# Mutating a minibinder against a Rhodovibrio KaiB domain-containing protein

A leucine on a surface loop marked the binding site on the target, a KaiB domain-containing protein from Rhodovibrio. It offered a binder both a greasy side chain to cover and a backbone to hydrogen-bond with.

Target sequence: MSDGGSERQPAAQVDSLTVFIAGDAPSSRQAMTNLTGVLDSLDIPPERLEVVDVLTNPAAALKAGALVTPSLQVKRGQQVYWFLGDLTEQRDLLAFLV

Starting minibinder, 89 residues: ESVLDLIKEIFKKSPNIPAIFTLVVEDDEGYIVFIIEYDRKEDELKFYKYEDKTLKEATEEELDDFKEYMEENEEEYKEKLKNILEILQ

A model of the two together, with the target as the first chain:
Amino acid sequence: MSDGGSERQPAAQVDSLTVFIAGDAPSSRQAMTNLTGVLDSLDIPPERLEVVDVLTNPAAALKAGALVTPSLQVKRGQQVYWFLGDLTEQRDLLAFLV
Amino acid sequence: ESVLDLIKEIFKKSPNIPAIFTLVVEDDEGYIVFIIEYDRKEDELKFYKYEDKTLKEATEEELDDFKEYMEENEEEYKEKLKNILEILQ
Repeated sequence: MSDGGSERQPAAQVDSLTVFIAGDAPSSRQAMTNLTGVLDSLDIPPERLEVVDVLTNPAAALKAGALVTPSLQVKRGQQVYWFLGDLTEQRDLLAFLV
Repeated sequence: ESVLDLIKEIFKKSPNIPAIFTLVVEDDEGYIVFIIEYDRKEDELKFYKYEDKTLKEATEEELDDFKEYMEENEEEYKEKLKNILEILQ
């Protein structure tokens, strides 16, 4: 049951969150750690994040045009935004999601 | 400037953004995944191919095939790479 019935949540206007990784590469592992922490800190359910491993699902990476891993694709309406790298620096992402 | 020149430029402008290029090519047998890393010490790109769950350095023939694919799709790749450069500003 939601608290107070209707409450505003971070990333309410975000249609999708997809992270592209390359297997167990060090930067990909770091991105998953950092991204999981960001979502948890904002109380965004983990099921909102789609994870695409380019090595095992190259078709999805090609369709999305993902050229860099790790990278996070965020869709909001008709706009597509990309956050590149392992998300050690999170300020822009946090501002975007709040 | 070439597609590879733009890729190297992106690596040089993003020394503190840990990332690699992962490029997918579709052919009649399926998908081919190339990984490009940048050796900052030697100032050169290193190319790997993911095949049979193994990441290995690309052969000269595999690299030539990849370059041909990039040339056939040059405008699309250059547009995407220039967008990445804008993100990094």

All structures and outcomes described here were predicted by computer, and none was measured in an experiment.

That leucine was target L67. The binder's first strand ran alongside it, with backbone hydrogen bonds from binder T22 to target L67 and from binder I20 to target T69. The binder's sheet also covered target L55, P58, A59 and L62, while its second helix reached target L67 and L84. Each candidate was made from the best design so far, called the template, and all mutations were in the binder.

## I17N and I87N

Binder I17, in the loop before the first strand, grazed target L84 and G85, while I87, in the second helix, rested on target L84. Benchmarked against the template, the double asparagine candidate ranked far lower for predicted binding.

N17 hydrogen-bonded to the backbone of target L84 and D86, but N87 made no lasting contact, and the first strand lost some packing against target L67 and V68. The new polar bonds apparently could not repay the loss of hydrophobic contact. The template stayed.

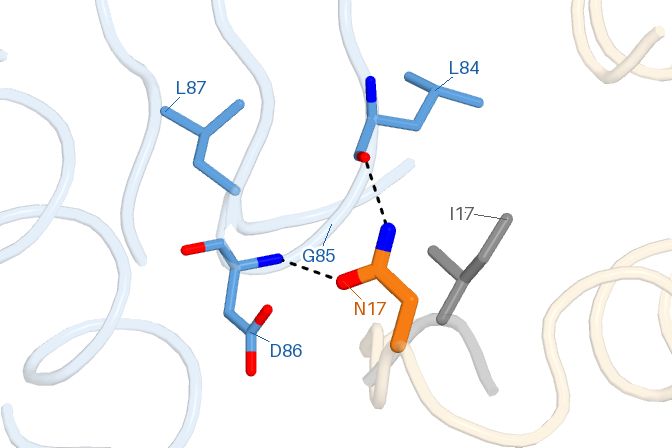
I17N beside target L84, G85 and D86, with the old side chain in gray, the new one in orange and target residues in blue. In every panel, a dashed line is a polar contact in that particular model; the discussion ignores those that don't recur across predictions.

## L23F and Y50F

Binder L23, in the first strand, lay against target L67, and Y50, in the third, against target L55. Against the template, this pair likely won on binding, according to the prediction.

Both phenylalanines kept those partners, although binder V33 lost touch with target P58. A ring at 23 may have covered the leucine better, and removing the hydroxyl at 50 may have suited a nonpolar neighbor. Both mutations entered the template.

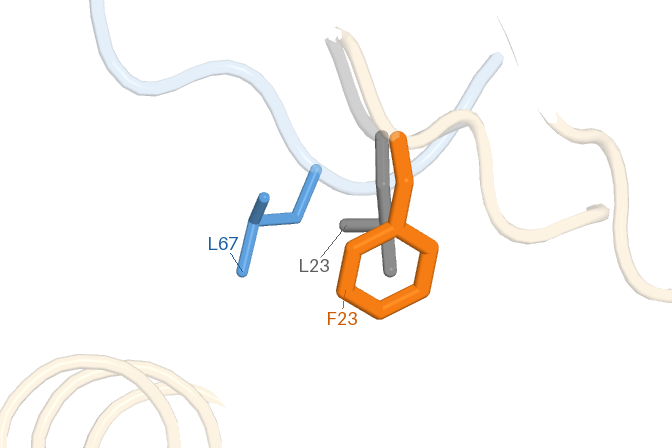
L23F beside target L67.

## F21L and F23Y

In the first strand, binder F21 touched target L67 and V68, and F23 touched target L67. With F21L and F23Y applied, predicted binding was greatly reduced.

L21 only brushed its partners, Y23 had no stable contact, and binder P18 lost a backbone hydrogen bond to target D86. A hydroxyl may have been unwelcome beside the target leucine, though this candidate did not separate the two mutations. Neither was kept.

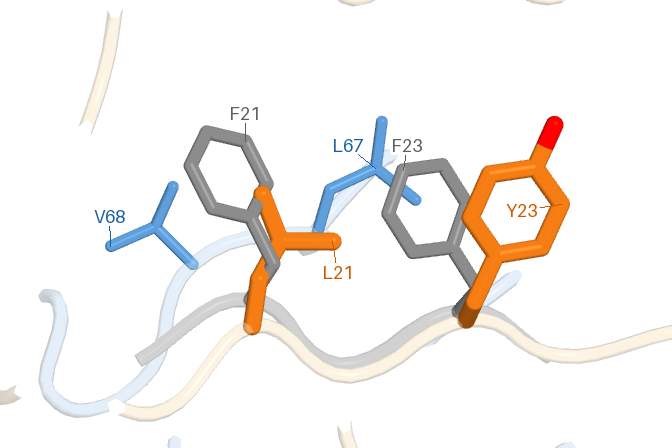
F21L and F23Y with target L67 and V68.

## F23L and I87V

This candidate restored leucine at binder 23, where phenylalanine had met target L67, and shortened I87, which had met target L84. Computed against the template, the outcome was strongly negative for binding.

Both smaller residues still reached their partners, but the backbone bond from binder P18 to target D86 disappeared again. Less bulk plausibly made for a looser fit around the two target leucines. The template retained F23 and I87.

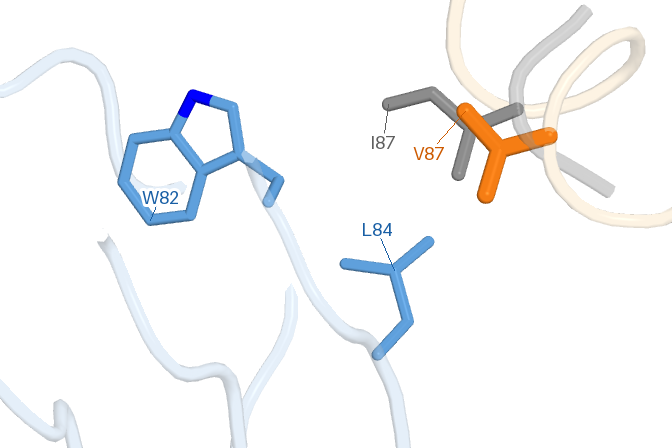
I87V near target W82 and L84.

## P18N and I20S

Binder P18 sat in the loop against target D86, sharing a backbone hydrogen bond with it, while I20 paired with the backbone of target T69. The predicted status of P18N with I20S was affinity improved over the template.

Both backbone bonds survived. N18 added a further hydrogen bond to target D86 and touched target S27. Elsewhere, binder T22 gained a hydrogen bond to target T69, and binder V33 and L88 settled against target P58 and L84, respectively. Polar side chains probably suited this polar corner, though the credit belonged to the pair. Both were carried forward.

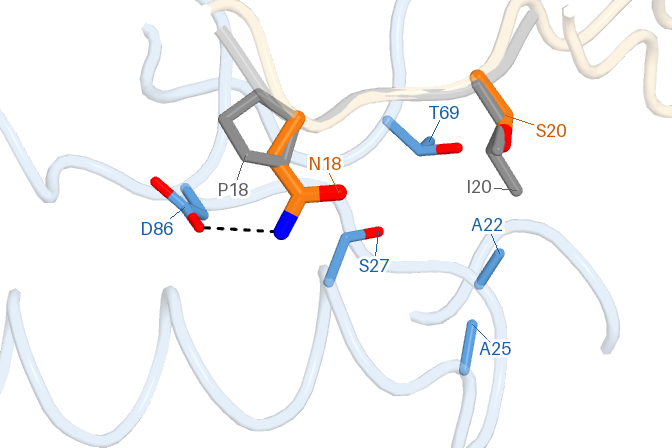
P18N and I20S among target S27, T69 and D86.

## F21M and E26Q

In the new template, binder F21 leaned on target V68, and E26, farther along the strand, skimmed target L62. Benchmarked against the template, the candidate ranked about equally for predicted binding.

M21 reached both target L67 and V68, while Q26 remained peripheral. Flexible, nonpolar methionine seemed an adequate substitute for the ring, but the template was unchanged.

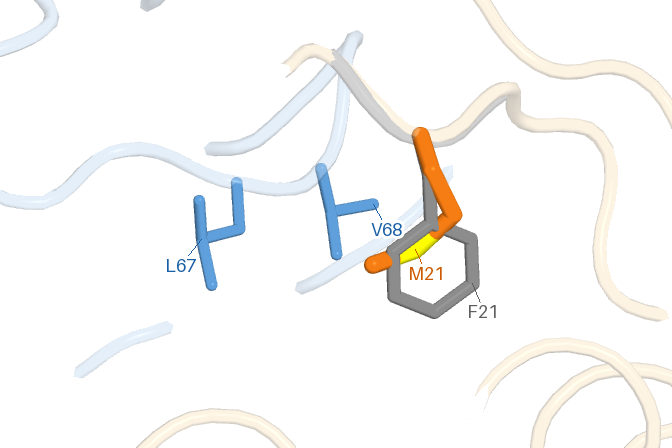
F21M beside target L67 and V68.

## F50I and L55E

Binder F50 rested on target L55, which the binder's own L55, in the fourth strand, only grazed. Against the template, F50I with L55E likely tied on modelled binding.

I50 kept the contact, and E55 had no regular partner. Position 50 apparently did not need an aromatic ring, and binder position 55 seemed peripheral enough to accept a charge. Neither mutation was adopted.

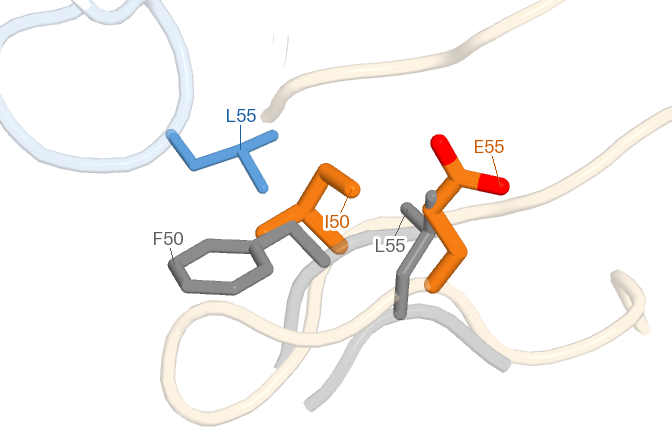
Binder mutations F50I and L55E near target L55.

## I35V and L88K

Binder I35, in the second strand, lightly touched target A22 and L55, while L88, in the second helix, lay on target L84. With I35V and L88K applied, binding was predicted to weaken.

V35 brushed only target L55. K88 made no lasting contact, and binder I87 also lost target L84. A charged residue probably disturbed this hydrophobic patch, although the shorter V35 may have contributed. The template stood.

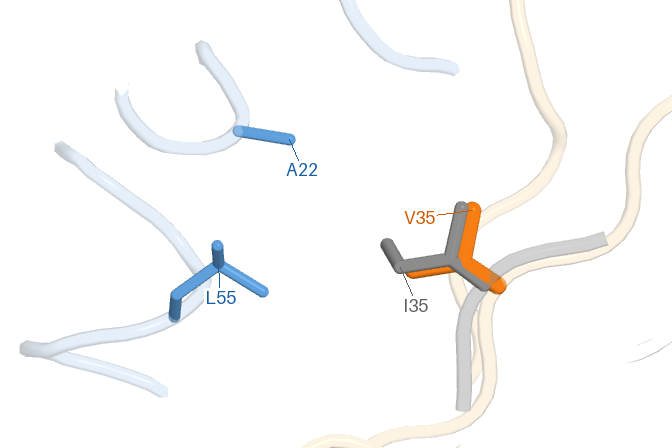
I35V with target A22 and L55.

## T22P and V24I

Binder T22 touched target V54 and hydrogen-bonded to target T69 and the backbone of target L67. Binder V24 sat against target P58 and L62. The computed comparison with the template came out negative for binding.

P22 lay against target L67, V68 and T69 without either hydrogen bond, and binder F23 lost target L67. I24 kept its partners. Proline has neither a backbone NH nor a hydroxyl, which made it the likelier cause. The pair was dropped.

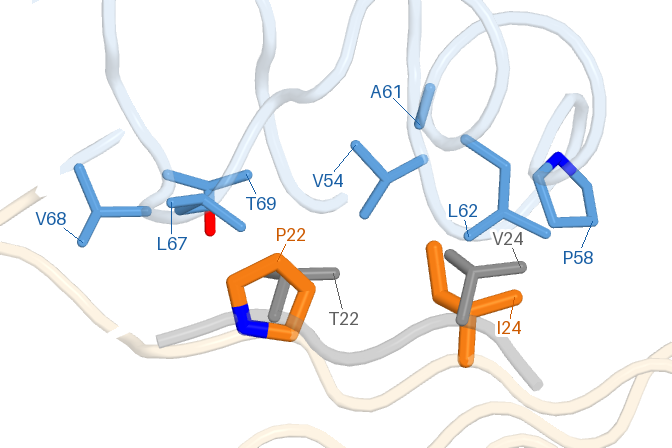
T22P and V24I with target V54, P58, L62, L67 and T69.

## A19N and S20N

Binder A19, in the loop, was loosely surrounded by target S27, V68, T69, P70 and G85, while S20 paired with target T69. The predicted status of the two asparagines was affinity sharply diminished versus the template.

N19 pressed on target V68 and N20 kept the backbone bond, but binder L88 lost target L84. The enclosed space at 19 may have had little room for a larger polar group, though the contacts alone did not explain so large a drop. Neither mutation was kept.

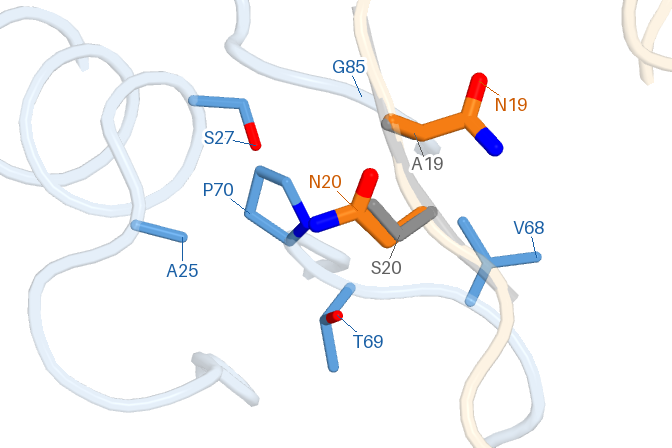
A19N and S20N among target S27, V68, T69, P70 and G85.

## V24A and I87W

Binder V24 bridged target P58 and L62, and I87 bridged target W82 and L84. Benchmarked against the template, the candidate with V24A and I87W ranked lower for predicted binding.

A24 scarcely reached its partners, and W87 touched target W82 but no longer L84. Alanine was plausibly too small for one patch and tryptophan too bulky for the other, and either could have caused the loss. The template stayed.

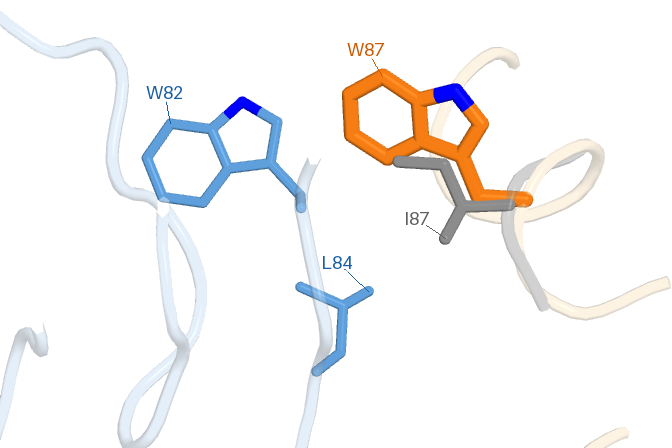
I87W beside target W82 and L84.

## V33E and F50Y

Binder V33, in the second strand, contacted target P58, and F50 contacted target L55. Against the template, V33E with F50Y likely lost on modelled binding, and by a wide margin.

E33 touched target L55 and P58, and Y50 still touched target L55. Contact persisted, so the probable cost was chemical: a carboxylate and a hydroxyl would give up water to sit against nonpolar side chains. Both mutations were left behind.

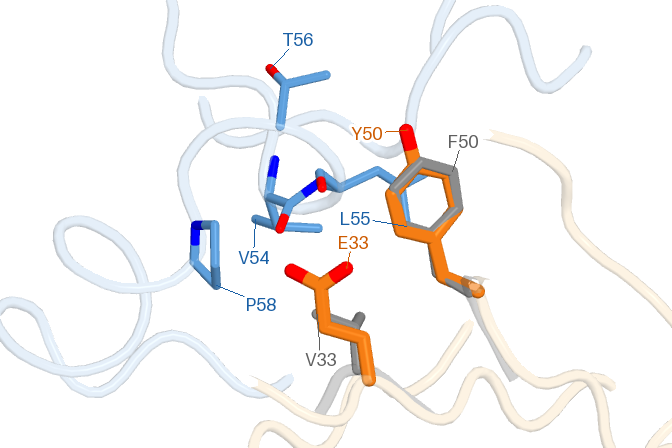
V33E and F50Y near target L55 and P58.

## F50L and L55Q

Binder F50 covered target L55, with binder L55 at the fringe of the same contact. With F50L and L55Q applied, predicted binding was roughly maintained.

L50 held on to the target leucine, Q55 made no persistent contact, and binder I84 picked up target L84. Like isoleucine before it, leucine seemed to supply enough nonpolar surface at 50. The template did not change.

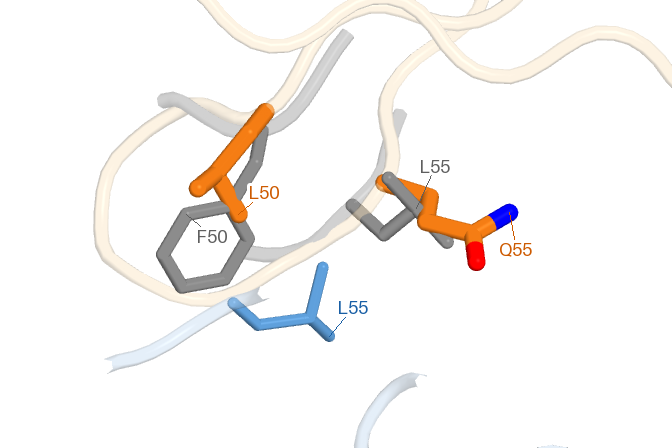
Binder mutations F50L and L55Q beside target L55.

## S20Q and F21Y

Binder S20 bonded to the backbone of target T69, and F21 rested on target V68. Computed against the template, S20Q with F21Y was negative for binding.

Both interactions remained, so the contacts offered no clear explanation. A hydroxyl near the target valine or a longer side chain at 20 might have been unfavorable. The template kept S20 and F21.

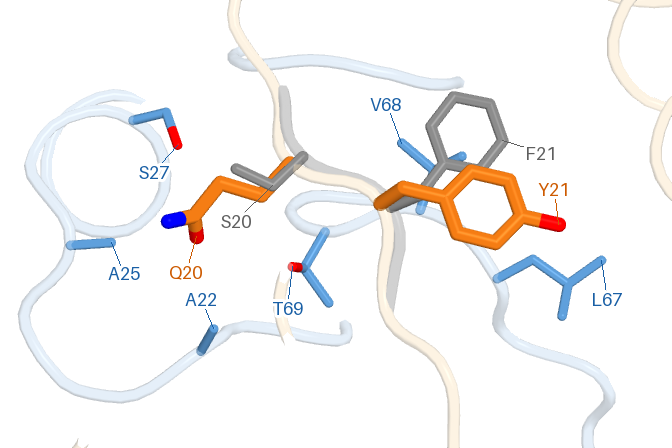
S20Q and F21Y with target S27, L67, V68 and T69.

## V24P and I35L

Binder V24 met target P58 and L62, while I35 made glancing contact with target A22 and L55. The predicted status of V24P with I35L was affinity diminished versus the template.

P24 retained target P58 but lost L62, and L35 grazed only target A22. Proline fits poorly in most strands and, like alanine here, probably left the target helix less well covered. The effect of I35L was not isolated, and neither mutation was adopted.

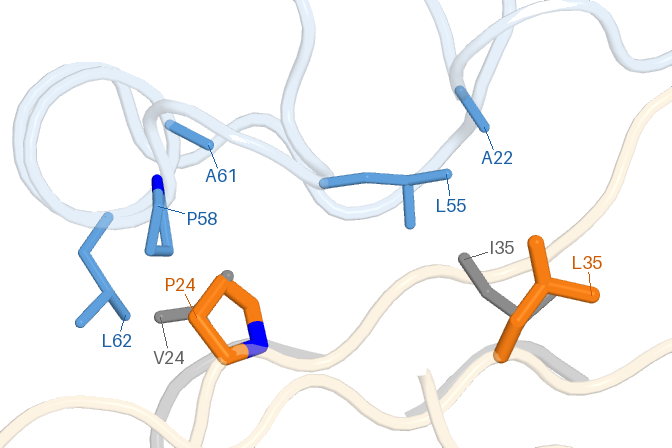
V24P and I35L with target A22, L55, P58 and L62.

## N18Y and S20D

Binder N18 touched target S27 and hydrogen-bonded to target D86, while S20 paired with target T69. Benchmarked against the template, this candidate ranked about level for predicted binding.

Both backbone pairings held. Y18 gave up the extra hydrogen bond to target D86 but reached target P26, so added surface may have offset the lost bond. The template remained in place.

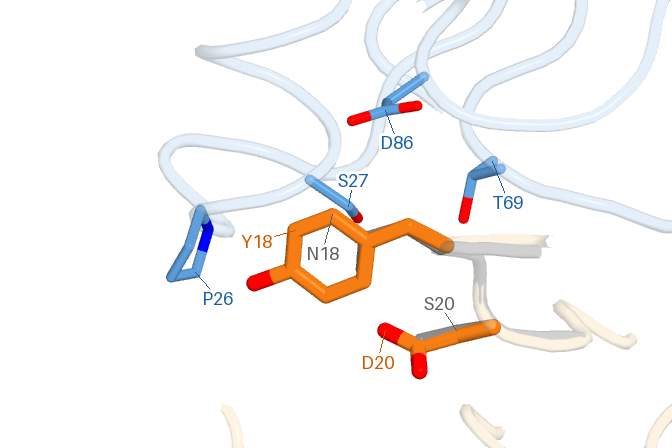
N18Y and S20D among target P26, S27, T69 and D86.

## F21L and Y31F

Binder F21 lay on target V68, and Y31, in the second strand, spanned target P58, A59 and L62. Against the template, F21L with Y31F likely tied on computed binding.

Both new residues kept the same partners, suggesting that the hydroxyl at 31 was dispensable. Tolerance of L21 here also pointed to F23Y as the likelier source of the earlier large loss, although the template had changed in between. Neither mutation was carried forward.

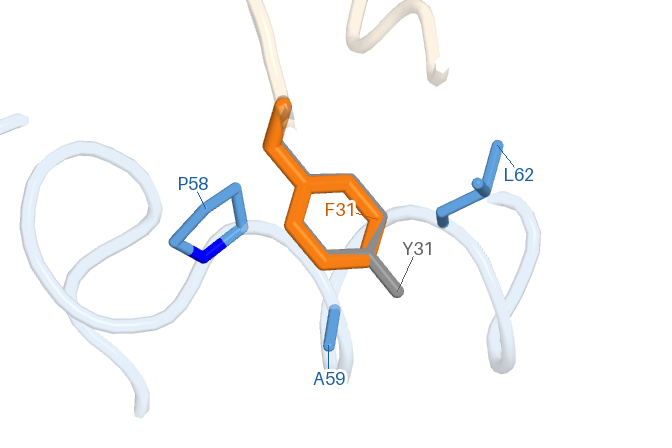
Y31F against target P58, A59 and L62.

## The final design

The best design came from the fifth candidate and combined P18N, I20S, L23F and Y50F. It ranked far above the starting design for predicted binding, and its interface was modelled with confidence.

Final sequence: ESVLDLIKEIFKKSPNINASFTFVVEDDEGYIVFIIEYDRKEDELKFYKFEDKTLKEATEEELDDFKEYMEENEEEYKEKLKNILEILQ

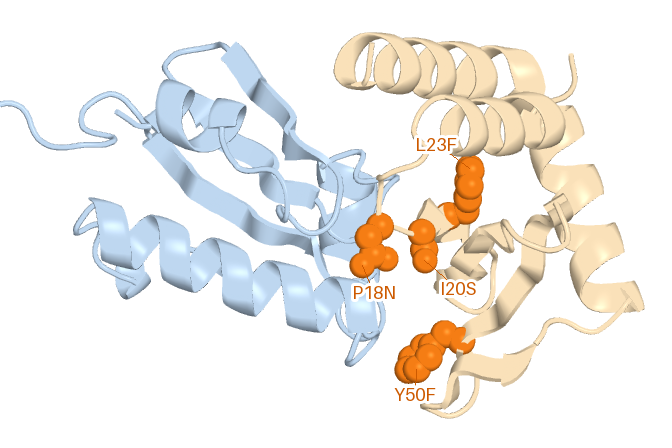
The whole final complex, with the target in pale blue, the binder in pale orange and side chains that differ from the start as orange spheres.

## What this target wanted from a binder

The predictions favored a binder strand paired with the target loop, through backbone bonds from positions 20 and 22 to target T69 and L67, with threonine at 22 adding a further hydrogen bond. In the approach to that strand, they favored asparagine at 18 against target D86, small alanine at 19 and serine at 20. Tyrosine at 18 with aspartate at 20 did about as well.

Around this pairing, they favored well-sized nonpolar side chains. That meant phenylalanine at 23 on target L67, and phenylalanine, methionine or leucine at 21 on target V68. Valines at 24 and 33 and an aromatic ring at 31 covered the target helix around P58, while phenylalanine, isoleucine or leucine at 50 served target L55. Binder I87 and L88 together covered target W82 and L84. Peripheral binder positions 26 and 55 tolerated polar replacements.

Because mutations came in pairs, the case against any single one remained an inference. Still, the predictions disfavored candidates with proline in the first strand, charge at 33 or 88, tyrosine at 21, 23 or 50, asparagine at 19, smaller side chains at 23 or 24, or a polar, shorter or much bulkier residue at 87.